Q: The target is a phosphotransferase family protein from Priestia megaterium, and the binder is a nanobody. How does the starting design sit on it?

Target: MGRLLAGIHDAKCPEQLVSEHPWIHRTLQEAQYNLTHYQVDGNQQLLKQLQKQNMICRKEVLIHGDYTIDNVLVHDGRITAVIDWSGGTCGDARYDMALAVRFEGGIFTGKERAAFFKGYGKQISQHEFCYFAEGLYEFF

Starting nanobody: DVQLQESGGGLVQAGGSLRLSCAASGSIDSYIMIGWWRQAPGKEREFVARIFLGPSTKLADSVKGRFTISIDSAENTLALQMNRLKPEDTAVYYCFAVDDDLYWGQGTQVTVSS

Folding the sequences together gives this model.
Amino acid sequence: MGRLLAGIHDAKCPEQLVSEHPWIHRTLQEAQYNLTHYQVDGNQQLLKQLQKQNMICRKEVLIHGDYTIDNVLVHDGRITAVIDWSGGTCGDARYDMALAVRFEGGIFTGKERAAFFKGYGKQISQHEFCYFAEGLYEFF
Amino acid sequence: DVQLQESGGGLVQAGGSLRLSCAASGSIDSYIMIGWWRQAPGKEREFVARIFLGPSTKLADSVKGRFTISIDSAENTLALQMNRLKPEDTAVYYCFAVDDDLYWGQGTQVTVSS
């Protein structure tokens, strides 16, 4: 999964998906919209806390937007497809990375996660993981 | 540096209760996440419960309805109330906290006899 995701993030982001507004700010607005209009796992108090965290904007790349193990198809130990691109946009690579290693418990540990980051070529912090995988994702 | 110290472990009969505490060296309200993992003999460490950004709690499916996680801001402690204990709950219980990094406590043994 890690090498494949690095390849996705190295691809040129289509101009139709580029926005003047930073991805994190747009995504927090979408989280508020979803909280108001749909059934989501997050709540208003959590969203206020995420807004307070002042997550620093990073260079935007093409992201999948829901890069979880459920959206990666495997046959005979090989990845054959990545599905459910409905959230694809120009955005923060850390979001895809956090979702890729998302596991019960709210922290990332273990050999499988180390192997993912080795394949990807970069790592995220535990704080970044918590923010994206345990926080922001609760609204999507 | 964050230092975490667990207490409250011990031996209890099945169906009984225990309350674990975790004392933190820094302000417990300042961590983005704090919680509990456990490790049974011969098994990998597994998630039990955590509090994220204060309002968001999550428990493992195996302990939902039996365990409760809470923060006591006045005592600067994290608590795990464990009710209706089963032999399968026997493990070393570790407190963890996240600020920029992940920190673990030393662990406290919980043994549930049948």
């Amino acid at each position: 999964m890690g090498r494949l995701l690095a390849g996705i993030h190295d691809a040129k982001c289509p101009e139709q998906l580029v926005s003047e507004h930073p991805w994190i700010h747009r995504t927090l607005q979408e989280a508020q919209y979803n909280l108001t209009h749909y059934q989501v796992d997050g709540n208003q108090q959590l969203l206020k806390q995420l807004q307070k965290q002042n997550m620093i904007c990073r260079k935007e790349v093409l992201i999948h937007g829901d890069y979880t193990i459920d959206n990666v198809l495997v046959h005979d130990g090989r990845i054959t497809a990545v599905i459910d691109w409905s959230g694809g946009t120009c955005g923060d690579a850390r979001y895809d990375m956090a979702l890729a290693v998302r596991f019960e418990g709210g922290i990332f540990t273990g050999k499988e996660r180390a192997a993912f980051f080795k394949g990807y070529g970069k790592q995220i912090s535990q704080h970044e993981f918590c923010y994206f995988a345990e926080g922001l994702y609760e609204f999507f | 540096d964050v230092q975490l110290q667990e207490s409250g472990g011990g031996l209890v009969q099945a169906g009984g209760s225990l309350r674990l505490s975790c004392a933190a060296s820094g302000s417990i309200d300042s961590y983005i996440m704090i919680g509990w993992w456990r490790q049974a003999p011969g098994k990998e460490r597994e998630f039990v419960a955590r509090i994220f950004l204060g309002p968001s709690t999550k428990l493992a499916d195996s302990v939902k309805g039996r365990f409760t996680i809470s923060i006591d801001s006045a005592e600067n402690t994290l608590a795990l109330q464990m009710n209706r204990l089963k032999p399968e709950d026997t493990a070393v219980y570790y407190c963890f906290a996240v600020d920029d990094d992940l920190y673990w406590g030393q662990g406290t043994q919980v043994t549930v006899s049948s």

A: All structures and outcomes here are computed, and none of these binders has been made or assayed. Numbering is sequential, without an antibody scheme.

In CDR2, F52, L53 and P55 lie along the target helix containing Q45 and L46, while R50 and K58 form salt bridges with target E134. CDR1's I32 and M33 and CDR3's V98 meet another target helix at C130. Binder W37, F47, F96, L102 and W104 cover the target loop from E104 to I107.

Q: What happens with the binder mutations I32->S and L53->T?

A: The mutant comes out far behind in the prediction and cannot be placed reliably. Originally, I32 rests against target H127 and C130, and L53 against target L46, Q49 and L50. Smaller polar side chains probably cover these partly nonpolar patches poorly.

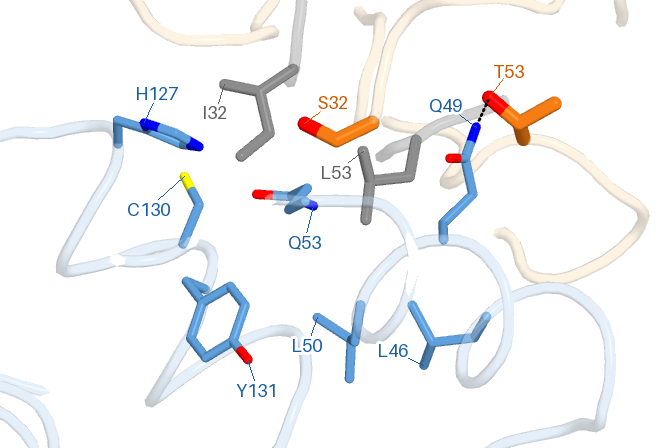
I32->S and L53->T near target L46, L50, H127 and C130, with old side chains gray, new ones orange and target residues blue. Each close-up shows one of several predicted models, with close polar atoms joined by dashes; the text follows the consensus of the predictions, so the two can differ.

Q: And L53->H with K58->Y?

A: This also falls far behind, with no dependable pose. It replaces the leucine beside target L46 and L50 and removes the charge paired with target E134. Either loss could matter.

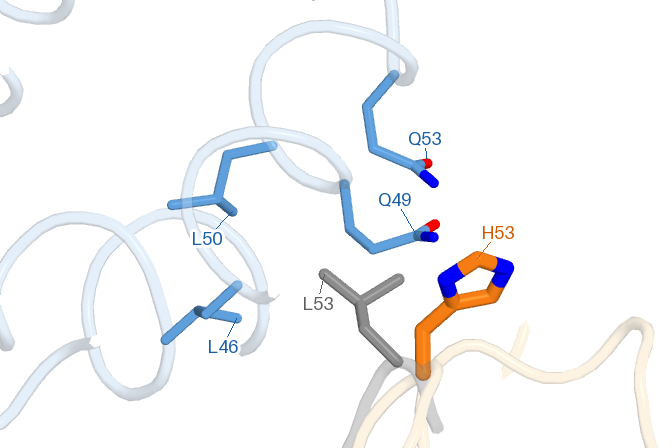
L53->H laid onto the earlier design's pose, beside target L46, Q49, L50 and Q53.

Q: How about F52->L and K58->R?

A: The prediction puts it behind the start. Leucine keeps the phenylalanine's contacts with target L46 and E134 but misses C130 and G135, and binder M33 loses touch with E134. Arginine, like lysine, pairs with target E134 while sitting near the positive R102. The thinner packing may be the cost, though neither mutation is isolated.

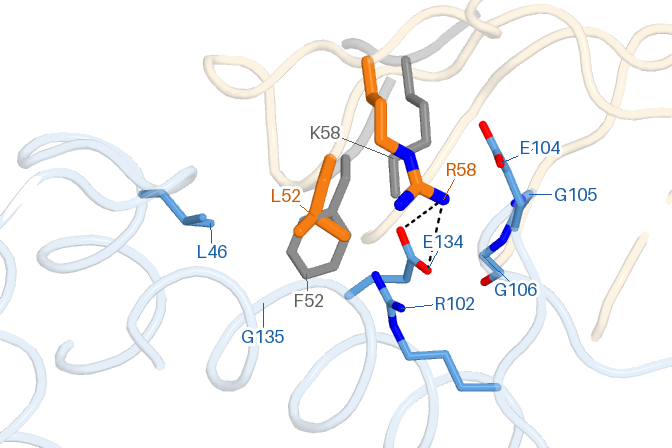
F52->L and K58->R with target L46, R102, E134 and G135.

Q: What do P55->N and D100->L do?

A: They come out about level, so the start remains the working design. Asparagine keeps proline's contact with target Q45 and adds a hydrogen bond to it, and binder I32 reaches target Y131, without evident benefit. Position 100 only grazes target S125 to H127 either way.

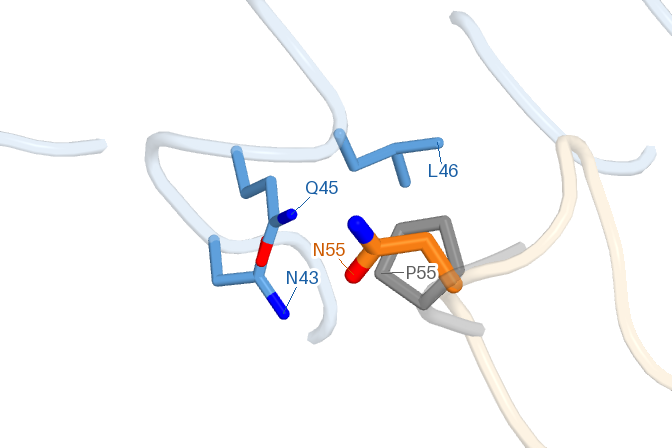
P55->N beside target N43, Q45 and L46.

Q: And P55->V with D100->Q?

A: This mutant comes out far ahead in the prediction and becomes the working design. Where proline meets only target Q45, valine also reaches L46 and Q49. Glutamine, like aspartate, just skims target S125 to H127. That suggests the branched, nonpolar valine fits the helix better, though the mutations arrive together.

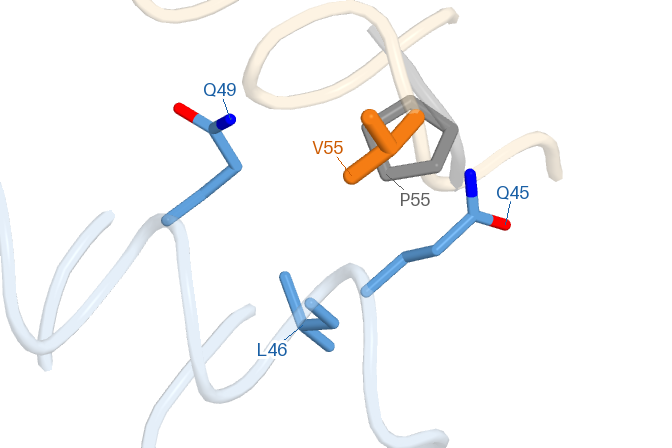
P55->V beside target Q45, L46 and Q49.

Q: What about F96->I and L102->W?

A: They land far behind the working design. Tryptophan keeps leucine's contacts with target I107 and Q126 and adds a hydrogen bond to Q126. However, binder positions 96 and 104 both lose target I107, and M33 loses target G106 and E134. Redistributing bulk seems to disturb the hydrophobic cluster around I107.

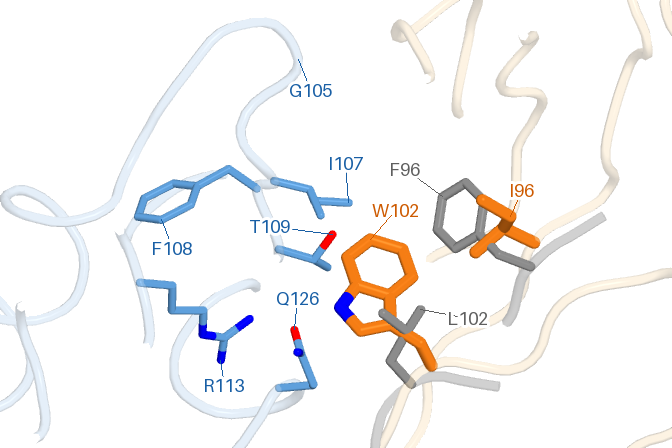
F96->I and L102->W around target G105, I107 and Q126.

Q: How does F52->L fare with S56->Y?

A: It comes out ahead, and both mutations join V55 and Q100 in the working design. Serine touches only target L46; tyrosine also lies against G42, N43 and E138, and hydrogen-bonds to E138 and the D41 backbone. Leucine keeps target L46, C130 and E134 but gives up L50 and G135, and binder V55 loses L46. Tyrosine's reach plausibly outweighs those losses.

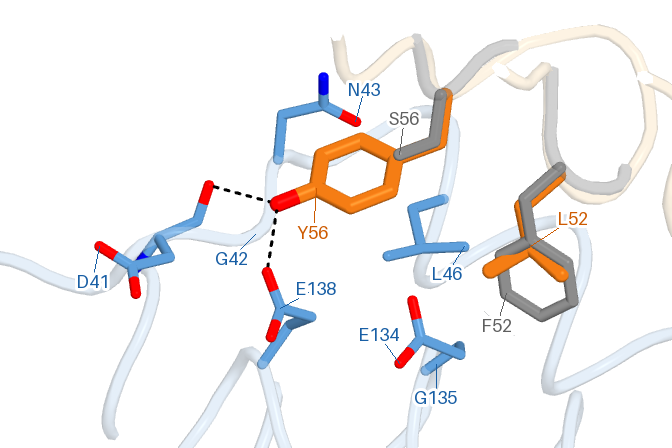
F52->L and S56->Y with target D41, N43, L46, E134 and E138.

Q: What follows from V98->N and D99->Y?

A: The mutant falls behind in the prediction. Asparagine retains valine's contacts with target Q126 and C130 and adds a hydrogen bond to Q126, while position 99 stays peripheral. Binder L52 loses target C130, and Q100 loses a contact it now has with target H127. Partly burying a polar amide may cost more than its bond returns.

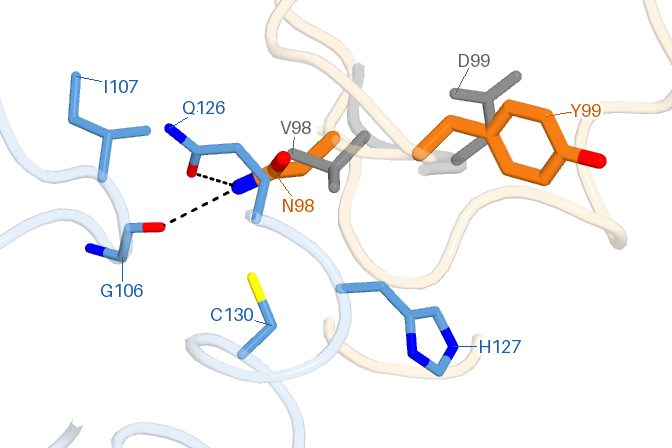
V98->N and D99->Y near target Q126, H127 and C130.

Q: And Y56->R with K58->R?

A: The prediction is roughly a tie, so neither is kept. R56 preserves the bond to the target D41 backbone and the L46 contact, and forms a salt bridge with E138, but loses G42 and N43. R58 pairs with target E134 and E138, where lysine now pairs only with E138. Gains and losses may cancel.

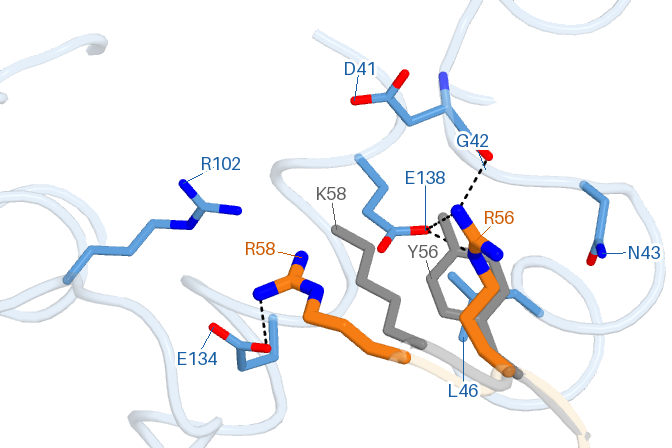
Y56->R and K58->R with target D41, R102, E134 and E138.

Q: What about L52->F and Y56->P?

A: That pair ends up far behind, without a trustworthy pose. Phenylalanine is accommodated in earlier designs, so suspicion falls on proline, which constrains the backbone and cannot reproduce tyrosine's hydrogen bonds to target D41 and E138.

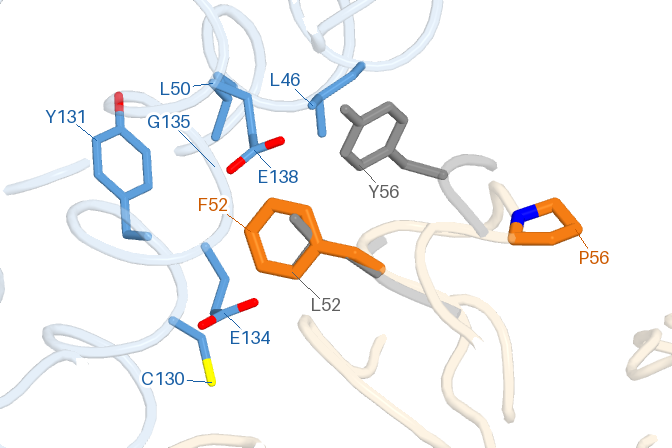
L52->F and Y56->P near target L46, C130, E134 and E138.

Q: How do L53->R and V55->L fare?

A: They trail far behind, and the binder's placement is uncertain. In the working design, L53 lies against target Q49, L50 and Q53, and V55 against target Q45 and Q49. Added charge or bulk may fit badly along this helix.

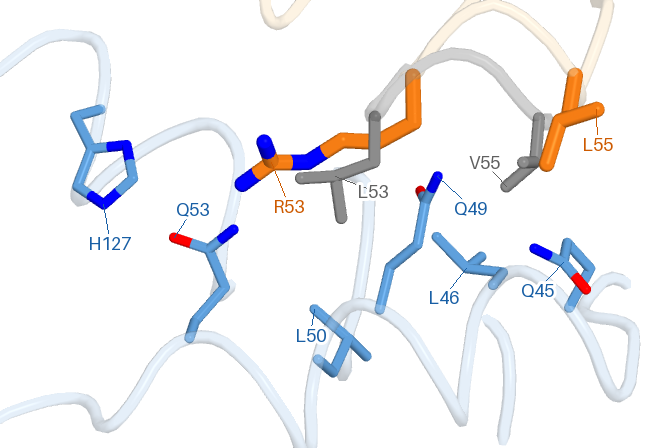
L53->R and V55->L beside target Q45, Q49, L50 and Q53.

Q: And I32->V with Y56->L?

A: This one comes out behind. Valine keeps target H127 and C130 but falls short of Y131. Leucine only brushes tyrosine's site, and its side chain cannot hydrogen-bond to target D41 or E138. Binder L52, L53 and Q100 also shed contacts, although V55 regains target L46. Both shorter side chains may contribute.

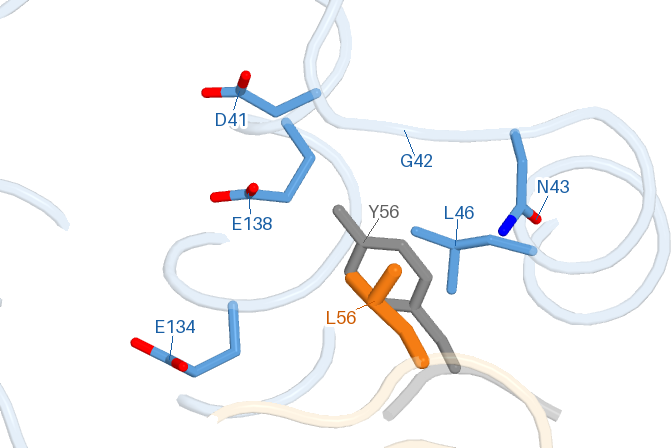
Y56->L near target D41, N43, L46 and E138.

Q: What happens with I32->H and L52->N?

A: The prediction places the mutant far behind. Histidine hydrogen-bonds to target H127 but loses C130 and Y131. Asparagine trades leucine's packing against target L46, C130 and E134 for a bond to the E134 backbone. Polar bonds appear to be a poor substitute for nonpolar cover around C130.

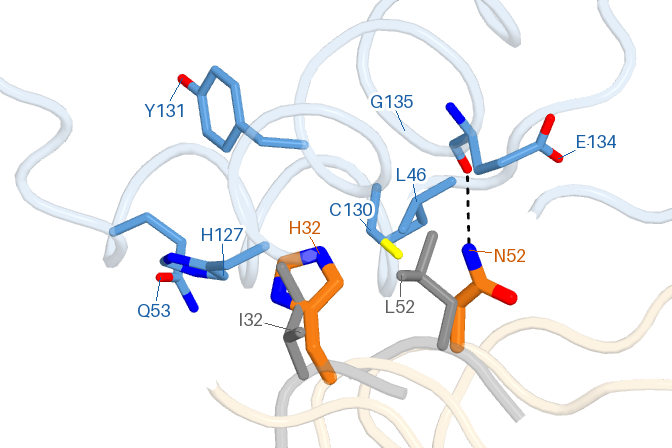
I32->H and L52->N with target L46, H127, C130, Y131 and E134.

Q: What about I32->L and Y56->N?

A: They come out far behind too. Leucine touches target H127 and C130 but misses Y131. Asparagine retains only target L46, presumably being too short to reach D41 and E138. Binder L52 loses target C130, and a regained salt bridge from K58 to target E134 does not compensate.

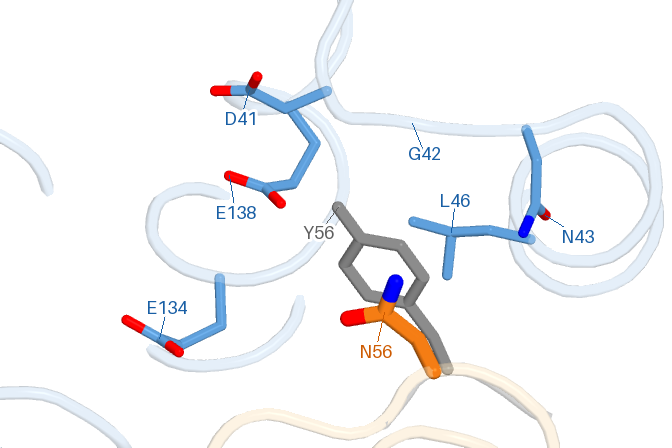
Y56->N near target D41, N43, L46 and E138.

Q: And I32->L with L52->S?

A: It finishes far behind in the prediction, with no reliable pose to inspect. Both replaced residues touch target C130 in the working design, and L52 also spans to target L46 and E134. Serine is probably too small and polar for that role, though I32->L may share the blame.

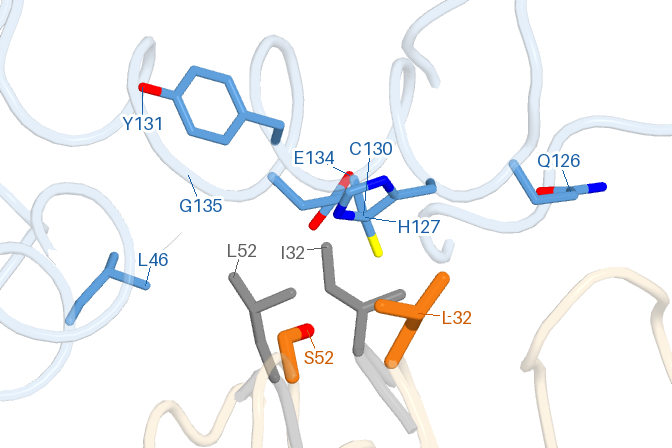
I32->L and L52->S near target L46, H127, C130 and E134.

Q: Which design is best overall?

A: The one carrying F52->L, P55->V, S56->Y and D100->Q. It comes out far ahead of the start, and its interface is predicted with moderate confidence.

Final nanobody: DVQLQESGGGLVQAGGSLRLSCAASGSIDSYIMIGWWRQAPGKEREFVARILLGVYTKLADSVKGRFTISIDSAENTLALQMNRLKPEDTAVYYCFAVDQDLYWGQGTQVTVSS

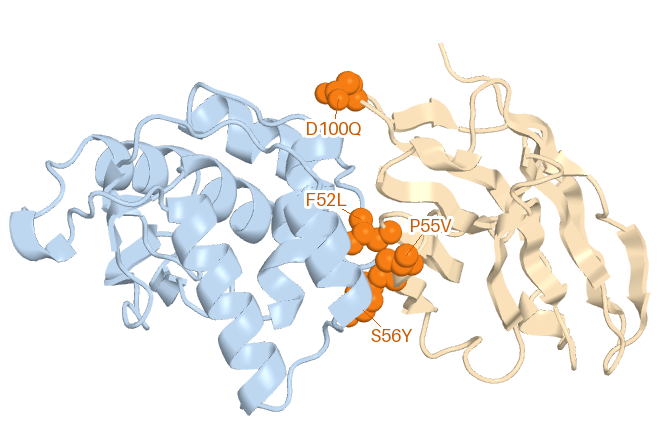
The final complex, with the target pale blue, the binder pale orange and side chains that differ from the start as orange spheres.

Q: What does this target want from a binder?

A: The predictions favor nonpolar side chains against its helices: isoleucine at binder position 32 for target H127, C130 and Y131, leucine or phenylalanine at 52 between target L46 and C130, and leucine at 53 and valine at 55 beside target Q49. At binder position 56 they favor a long hydrogen-bond donor reaching target D41 and E138, either tyrosine or, alongside R58, arginine.

The best model also keeps binder R50 and K58 opposite target E134 and E138, M33 and V98 against target C130, and W37, F47, F96, L102 and W104 over the target loop bearing I107.

Because the mutations come in pairs, single-position lessons are inferences. Still, the predictions argue against polar replacements at binder positions 32, 52, 53 and 98, shorter side chains at 56, and reshaping the cluster around target I107. They do not reward a new hydrogen bond that comes at the expense of nonpolar packing.